A tryptophan, the only one in the target, lay on a strand at the heart of this binding site, with an acidic helix nearby. The target was a transcription elongation factor family protein from Alteromonadales, possibly a single domain of it, and the binder was a nanobody.

Target sequence: MGENMNTRPNIVISCVDMAVIEHHLDETRLPREFLDELEVELARAKIVEPNVMPANVACLNRQVTFKVLETGKVFTKTLTAPDQVDKYDDSLSVFAPLGAALIGLSVGQSIQWKTNRGLQSVEIVHVAS

Starting nanobody: QVQLQESGGGLVQAGGSLRLSCAVSGSSISNYIIGWYRQAPGKQREFVASILDPRTTSYRDSVKGRFTISRDNAKNTVYLQMNSLKPEDTAVYYCNANLKLSGGFSRGPPYWGQGTQVTVSS

Structure prediction before any mutation:
């Protein structure tokens, strides 16, 4: 039952977005440990056609609204490929650390990272196409 | 596979204290960021506190100074010490485990416990 299902769900990503990410992932200078874990997650991803991509998943060219859980402050960014950061006023490259952390996550899922002041936590609260 | 079990909930008068425990099995807590969340009836689940290591923690602003998250690696257990409890702290408290990734991030779906009820009477 649910208690015996401690496996992580596969992320969902479109075949178009996967191709873009894989192309740039090979060329990025992100830390190797991060790349290795991201590549494992991408390798087990459920790949779908763009027209059936779930509406609540962060993907390229969607606005992602996220909340800092500690303070309640809310931000909105549009995920882009790294060569398209000028496309939107609120662009966030998928290869910036925050962009890489958001891609493929659904509304209600979160990311956390260490800062010099402690942990910061962010939850996706809305995704708009 | 990682499993989490909360304990330590109960009924307490306002101003009182409780200590919640989150026992983790199937992996070391050092591989995860462990968090506490709570959900009151009719409300959305909300963040309470999280811990990456003994010196790296975070809290929801409304519980700072009253709640303390800590861990005991030998027992593979994370604690939430809740002091100066208020009726508004009444909720089911859940712990979760988020896998640490390289670069200081954690992302994706966490493992969740089953929850423990905390009831603060006025």
């Amino acid at each position: 039952m649910g208690e015996n299902m401690n496996t992580r769900p596969n992320i969902v990503i479109s075949c178009v977005d996967m191709a873009v990410i894989e192309h740039h992932l090979d060329e990025t200078r992100l830390p190797r440990e991060f790349l290795d874990e991201l590549e494992v997650e991408l390798a087990r991803a459920k790949i779908v056609e763009p027209n059936v991509m779930p509406a609540n998943v962060a993907c390229l060219n969607r606005q992602v609204t996220f909340k800092v859980l500690e303070t309640g402050k809310v931000f909105t960014k549009t995920l882009t490929a790294p060569d398209q950061v000028d496309k939107y006023d609120d662009s966030l490259s998928v290869f910036a650390p925050l962009g890489a952390a958001l891609i493929g996550l659904s509304v209600g899922q979160s990311i956390q990272w260490k800062t010099n002041r402690g942990l910061q936590s962010v939850e996706i609260v809305h995704v708009a196409s | 596979q990682v499993q989490l079990q909360e304990s330590g909930g109960g009924l307490v008068q306002a101003g009182g204290s409780l200590r919640l425990s989150c026992a983790v099995s199937g992996s070391s807590i050092s591989n995860y960021i462990i968090g506490w969340y709570r959900q009151a009836p009719g409300k959305q689940r909300e963040f309470v506190a999280s811990i990456l290591d003994p010196r790296t923690t975070s809290y929801r602003d409304s519980v700072k100074g009253r709640f303390t998250i800590s861990r005991d690696n030998a027992k593979n257990t994370v604690y939430l010490q809740m002091n100066s409890l208020k009726p508004e702290d009444t909720a089911v408290y859940y712990c979760n485990a988020n896998l640490k990734l390289s670069g200081g991030f954690s992302r994706g779906p966490p493992y969740w416990g089953q929850g423990t009820q905390v009831t603060v009477s006025s």

Every structure and effect here came from computational prediction, not experiment. Numbering runs sequentially along each chain rather than following an antibody scheme. Replacements were made in the binder, always on the best design so far, called the baseline.

At the start, the binder's CDR3 loop set Phe105 against the target's Trp113 and Phe34, while its CDR2 paired backbone with the target's Leu119. The binder's framework met the target loop carrying Glu70.

The first candidate had isoleucine in place of Pro109 in CDR3, and its predicted interaction was neither stronger nor weaker than the baseline's. Proline had rested against the target's Pro9, whereas isoleucine found no steady partner, and the binder's Tyr111 left the target's Thr7. These contacts seemed dispensable, and the baseline stayed.

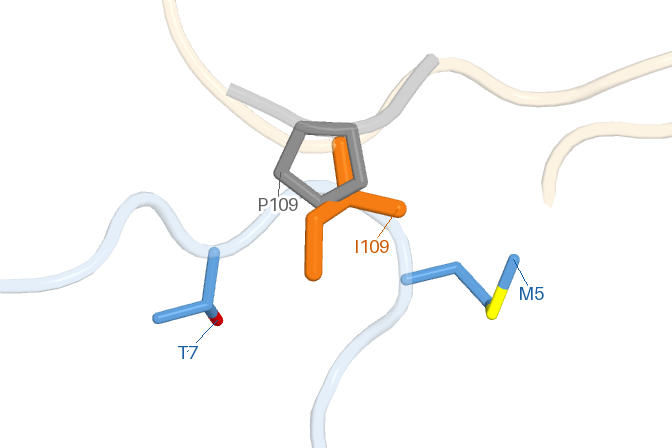
Isoleucine in place of Pro109 near the target's Met5 and Thr7, with the old side chain gray, the new one orange and target residues blue. Each close-up shows one of several predicted models, with close polar atoms joined by dashes; some don't hold up in repeat predictions, and the text doesn't count them.

Aspartate in place of Tyr111, also in CDR3, was not expected to alter affinity. The ring had lain against the target's Thr7, and the short acid made no lasting contact, suggesting that the ring contributed little. It was not kept.

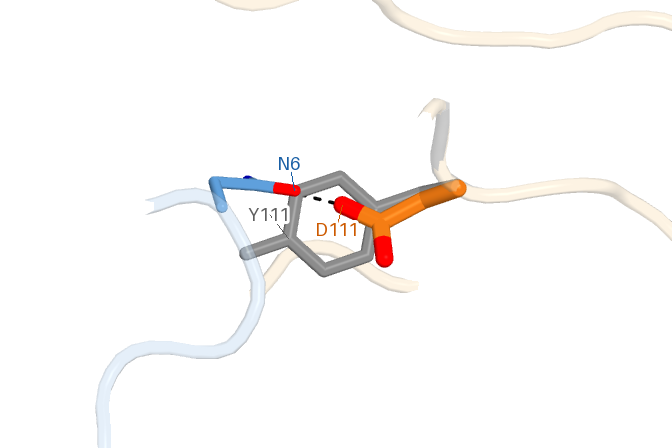
Aspartate in place of Tyr111, near the target's Asn6.

With aspartate in place of Leu101 and leucine in place of Gly104, the complex was predicted to form far less readily. Leu101 had leaned on the target's Glu37, and Gly104 had skimmed target residues Gln112 to Lys114. No reliable binding arrangement emerged. An acid facing Glu37 or bulk at the glycine could have been responsible, and both were dropped.

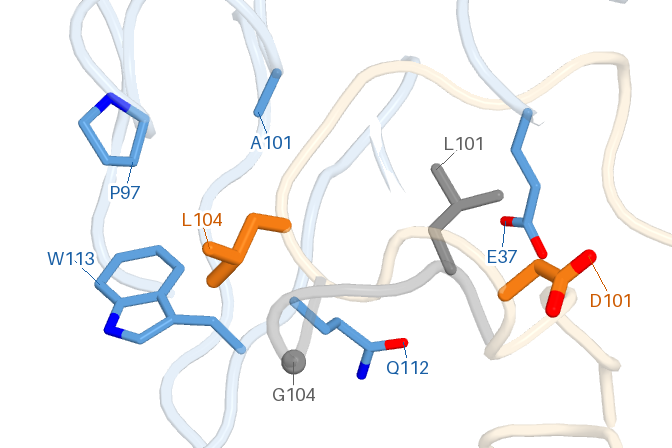
Leucine in place of Gly104 and aspartate in place of Leu101, with the target's Glu37, Gln112 and Trp113.

Given methionine in place of Ile51 and serine in place of Arg107, the binder was expected to hold the target much more weakly. Ile51, in CDR2, had only brushed the target's Leu119. Arg107, in CDR3, had lain along the target's Glu41, Leu105 and Ile111 and hydrogen-bonded to the backbone of its Ala101 and Ile103. The model could not place this candidate with confidence. Serine's short reach was the likelier cause, though it was not tested alone, and the pair was discarded.

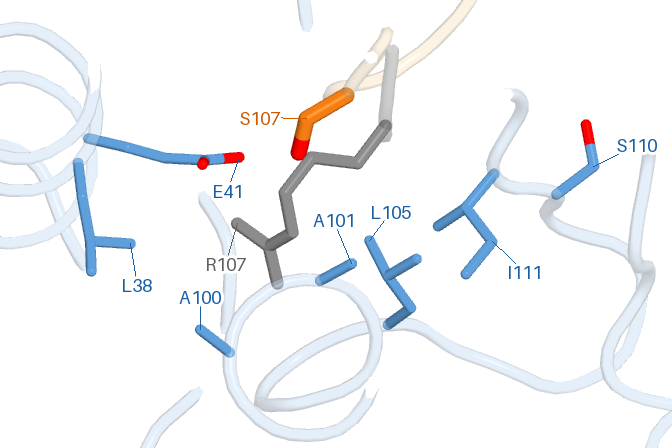
Serine in place of Arg107, with the target's Glu41, Ala101, Leu105 and Ile111.

Relative to the baseline, asparagine in place of Pro109 made the predicted interaction stronger. Proline's contact with the target's Pro9 gave way to glancing approaches to Pro9 and Gln109, which hardly explained the gain. Isoleucine had not helped, so a small polar side chain may have suited this edge better than a hydrophobic one. This became the baseline.

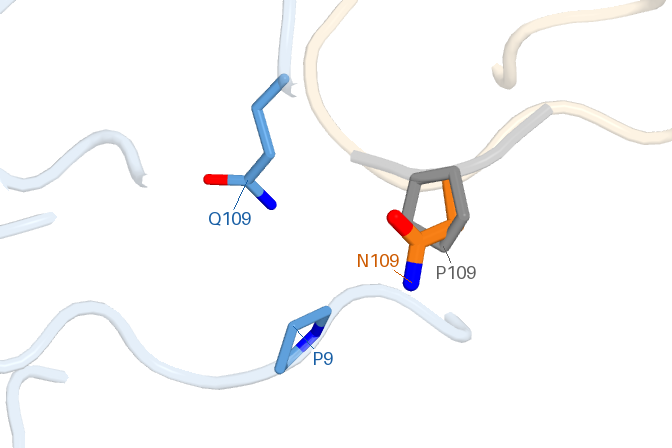
Asparagine in place of Pro109, with the target's Pro9 and Gln109.

In silico, glutamate in place of Leu99 in CDR3 lowered affinity. Leucine had nestled against the target's Met5 and Asn6, while glutamate formed a salt bridge with its Arg8. A charged group pays to shed water, and the bridge may not have repaid that cost and the lost packing. Leucine stayed.

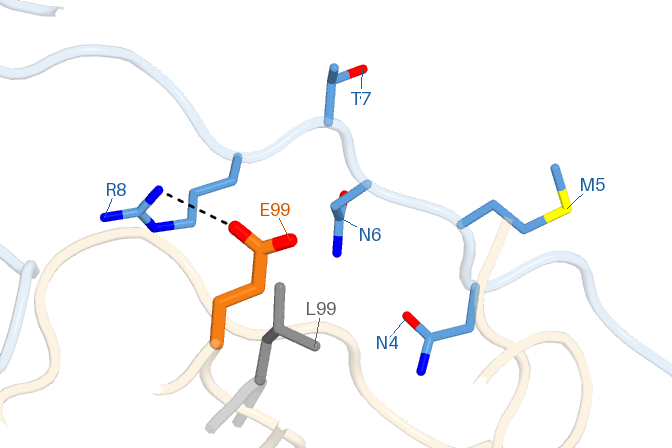
Glutamate in place of Leu99, beside target residues Asn4 to Arg8.

With serine in place of Leu101 and alanine in place of Gly103, the modelled complex formed more readily. Leucine had touched the target's Arg8 and Glu37; serine kept the former contact and hydrogen-bonded to Glu37. Glycine had grazed the target's Lys114, whereas alanine sat against its helix at Asp36 and Glu37. A hydroxyl suits a carboxylate, and a methyl adds packing, so either may have helped, even though the binder's Arg107 drew near the like-charged target Arg8. Both entered the baseline.

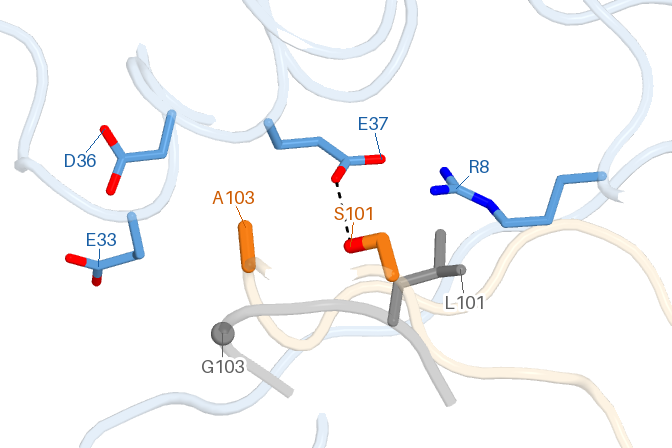
Serine in place of Leu101 and alanine in place of Gly103, with the target's Arg8, Asp36 and Glu37.

Tyrosine in place of Asp53, with leucine in place of Arg107, was predicted to leave the target far more weakly held. Asp53, in CDR2, had been just within reach of the target's Lys114, while Arg107 now had salt bridges to its Glu37 and Glu41. No dependable complex was modelled. Leucine could form neither bridge, which again implicated the arginine without clearing the tyrosine. Neither was retained.

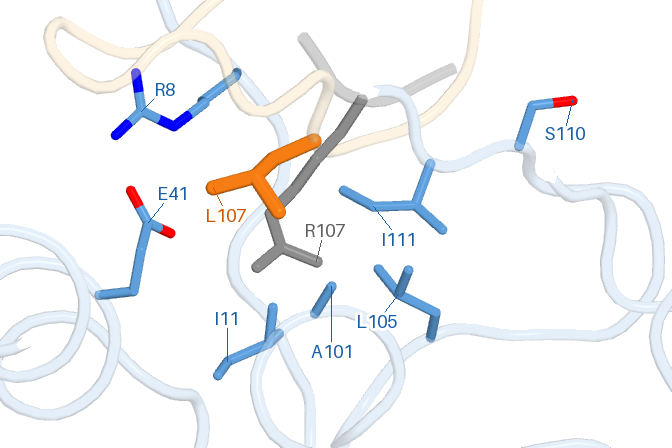
Leucine in place of Arg107, with the target's Arg8, Glu41, Leu105 and Ile111.

Isoleucine in place of Leu52 and tyrosine in place of Phe105 made the computed interaction much weaker than the baseline's. In CDR2, isoleucine kept leucine's contact with the target's Leu119 but not with Lys114. Tyrosine still met the target's Phe34, Ile111 and Trp113, but exchanged Glu33 and Glu37 for Ala101. The binder's Arg107 gained backbone hydrogen bonds yet lost its bridge to the target's Glu37. Perhaps the hydroxyl fitted poorly in this hydrophobic pocket, although isoleucine might also have been to blame. The baseline stood.

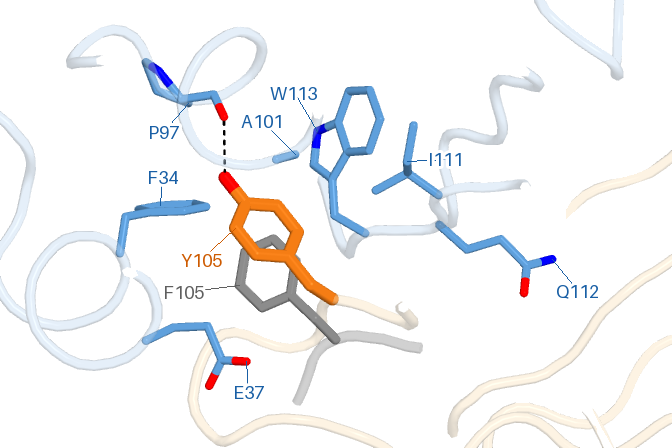
Tyrosine in place of Phe105, with the target's Phe34, Ala101, Ile111 and Trp113.

Aspartate in place of Leu52, with alanine in place of Ser106, was expected to raise affinity. Aspartate kept contact with the target's Leu119 and left Lys114, which formed a salt bridge with the binder's Asp53. Alanine, in CDR3, preserved serine's backbone hydrogen bond with the target's Gln112, while the binder's Arg107 lost its bridge to the target's Glu41. Extra negative charge near the lysine plausibly helped, but the two effects were not separated. Both joined the baseline.

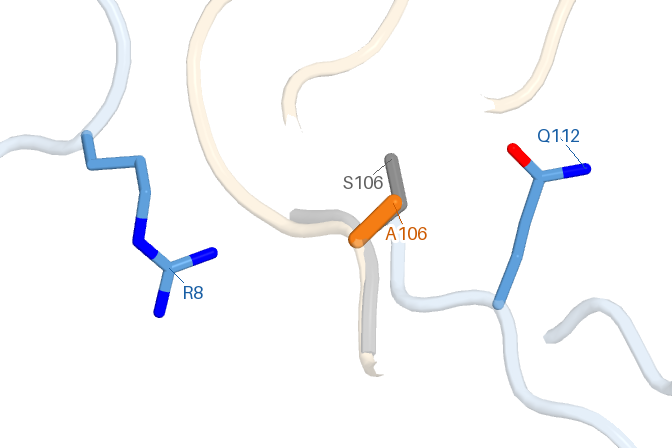
Alanine in place of Ser106, with the target's Arg8 and Gln112.

With histidine in place of Ile33 and valine in place of Ser102, the complex was expected to form much less readily. Ile33, in CDR1, had pressed against the target's Gln112 and Leu119, while Ser102, in CDR3, had scarcely reached its Val40. The candidate's placement was uncertain. A polar ring may have spoiled the packing, or a branched valine strained the loop. Both were set aside.

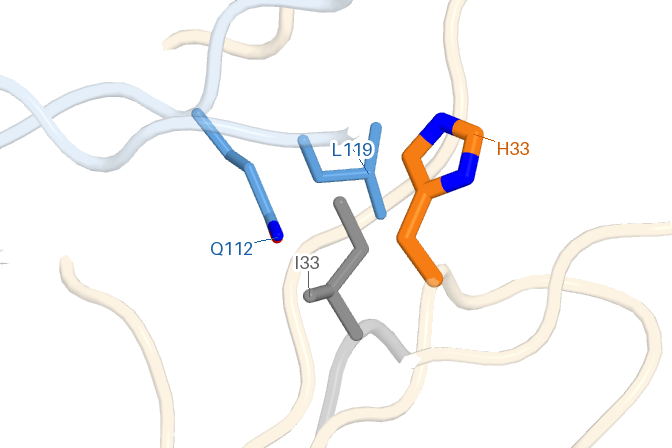
Histidine in place of Ile33, with the target's Gln112 and Leu119.

With serine in place of Thr57 in CDR2, the target was predicted to be held about as tightly. Both residues made the same backbone hydrogen bond with the target's Leu119, which needs no methyl group. The binder's Arg107 regained its bridge to the target's Glu41 without evident benefit. Threonine stayed.

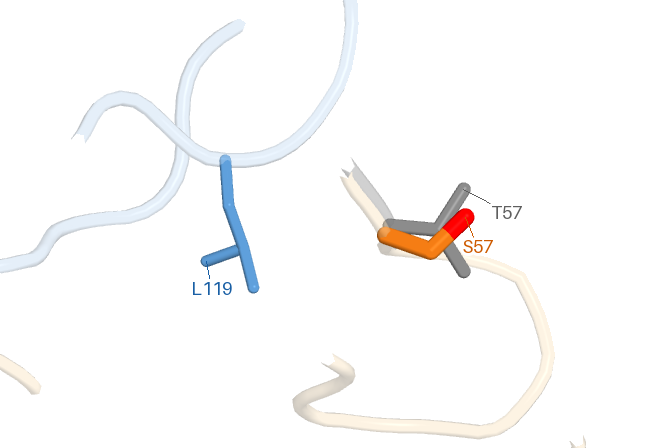
Serine in place of Thr57, with the target's Leu119.

Leucine in place of both Asp52 and Ser101 made the modelled interaction far weaker than the baseline's. Leu52 again touched the target's Lys114, and the lysine's bridge to the binder's Asp53 vanished. Leu101 met the target's Arg8 and Glu37 without serine's hydrogen bond, and the binder's Ala103 and Phe105 lost some helix contacts. At least one of the two polar residues therefore seemed important, and both remained.

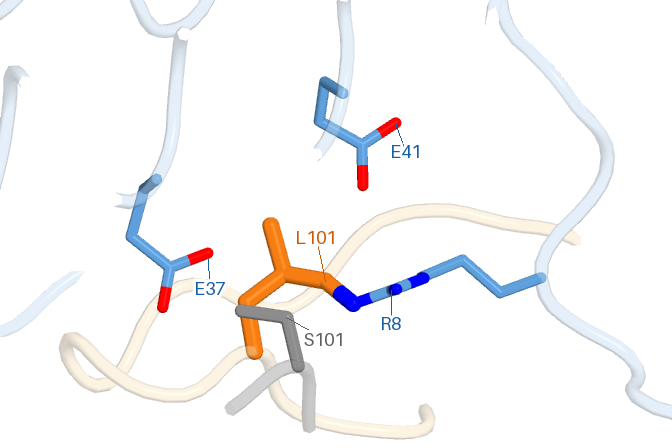
Leucine in place of Ser101, with the target's Arg8, Glu37 and Glu41.

In silico, leucine in place of Asn98 in CDR3 sharply lowered affinity. Asparagine had only skirted the target's Ser110 and Gln112, and leucine just reached Gln112. Elsewhere, the binder's Ala103, Phe105 and Arg107 lost contacts with the target's Asp36, Glu33 and Glu37, respectively. The asparagine may have supported the loop's shape, and it was retained.

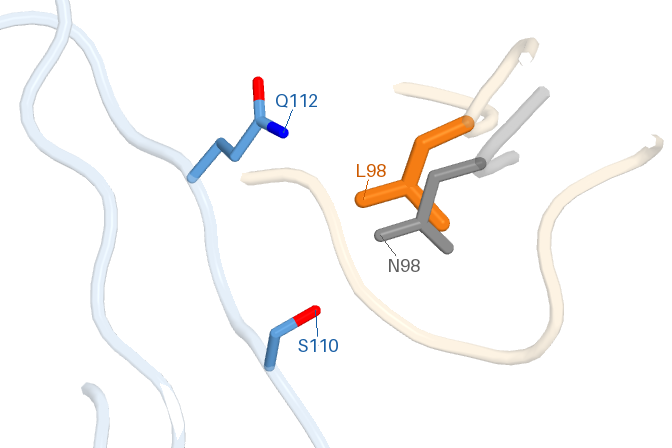
Leucine in place of Asn98, with the target's Ser110 and Gln112.

With phenylalanine in place of Leu99 and lysine in place of Gly108, the predicted complex formed far less readily. Leu99 had been lying against the target's Arg8, with a backbone hydrogen bond to it, and Gly108, in CDR3, had passed lightly over its Thr7, Pro9 and Ser110. No trustworthy arrangement resulted. Either larger residue could have crowded the loop, and neither was adopted.

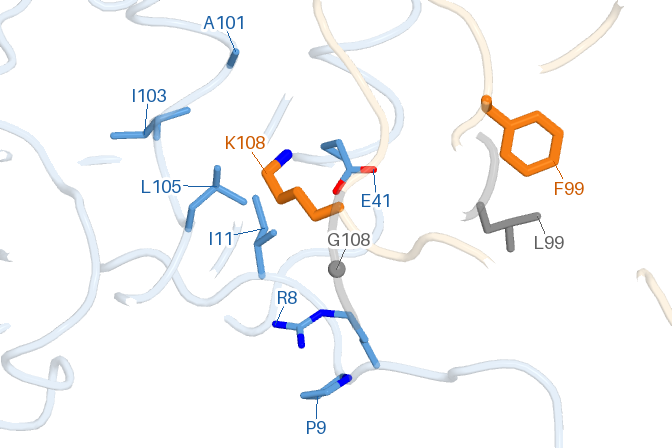
Lysine in place of Gly108 and phenylalanine in place of Leu99, with the target's Arg8, Pro9 and Glu41.

With serine in place of Thr56 and arginine in place of Gly108, the target was expected to be held much more weakly. Threonine, in CDR2, had covered the target's Lys114, Gly118 and Leu119; serine merely brushed Leu119. The new arginine reached the target's Glu41, Ala101 and Ile111, where the binder's Arg107 had been making contact. The binder shifted, gaining some hydrogen bonds but losing those from its Ser50 to the target's Gln112 and its Thr57 to Leu119. New contacts apparently failed to offset old ones, and both replacements were dropped.

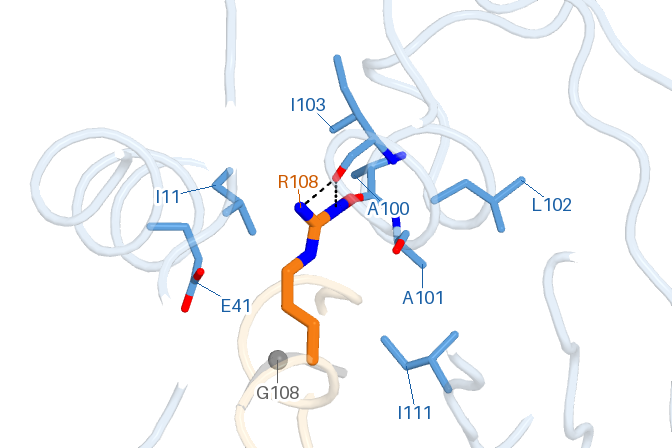
Arginine in place of Gly108, with the target's Glu41, Ala101, Ile103 and Ile111.

The best design overall thus carried Asp52, Ser101, Ala103, Ala106 and Asn109. Its interface was modelled with confidence, and its predicted binding was far better than at the start.

Final nanobody: QVQLQESGGGLVQAGGSLRLSCAVSGSSISNYIIGWYRQAPGKQREFVASIDDPRTTSYRDSVKGRFTISRDNAKNTVYLQMNSLKPEDTAVYYCNANLKSSAGFARGNPYWGQGTQVTVSS

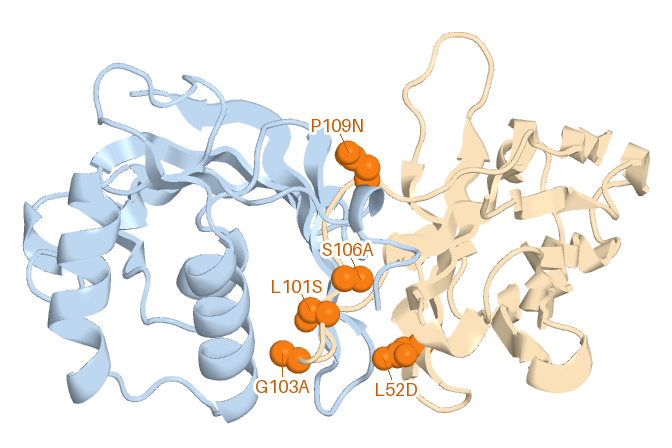
The whole final complex, with the target pale blue, the binder pale orange and side chains that differ from the start as orange spheres.

The predictions favored a binder with phenylalanine at 105 against the target's Phe34, Ile111 and Trp113, and arginine at 107 reaching its acidic helix and the backbone of Ala101. They favored small residues at binder positions 101 and 103, including a hydrogen-bond donor for the target's Glu37, and acids at 52 and 53 near its Lys114. The binder's Ile33 and Thr56 covered the target's Leu119, while positions 57 and 106 bonded through backbone to the target's Leu119 and Gln112. Asparagine suited binder positions 98 and 109, and leucine suited 99.

The predictions disfavored leucine at 98 and glutamate at 99. With less certainty, since these replacements came in pairs, they also argued against removing the binder's Arg107, adding a hydroxyl to its Phe105, putting an acid opposite the target's Glu37, or replacing the binder's glycines at 104 and 108 with bulky side chains.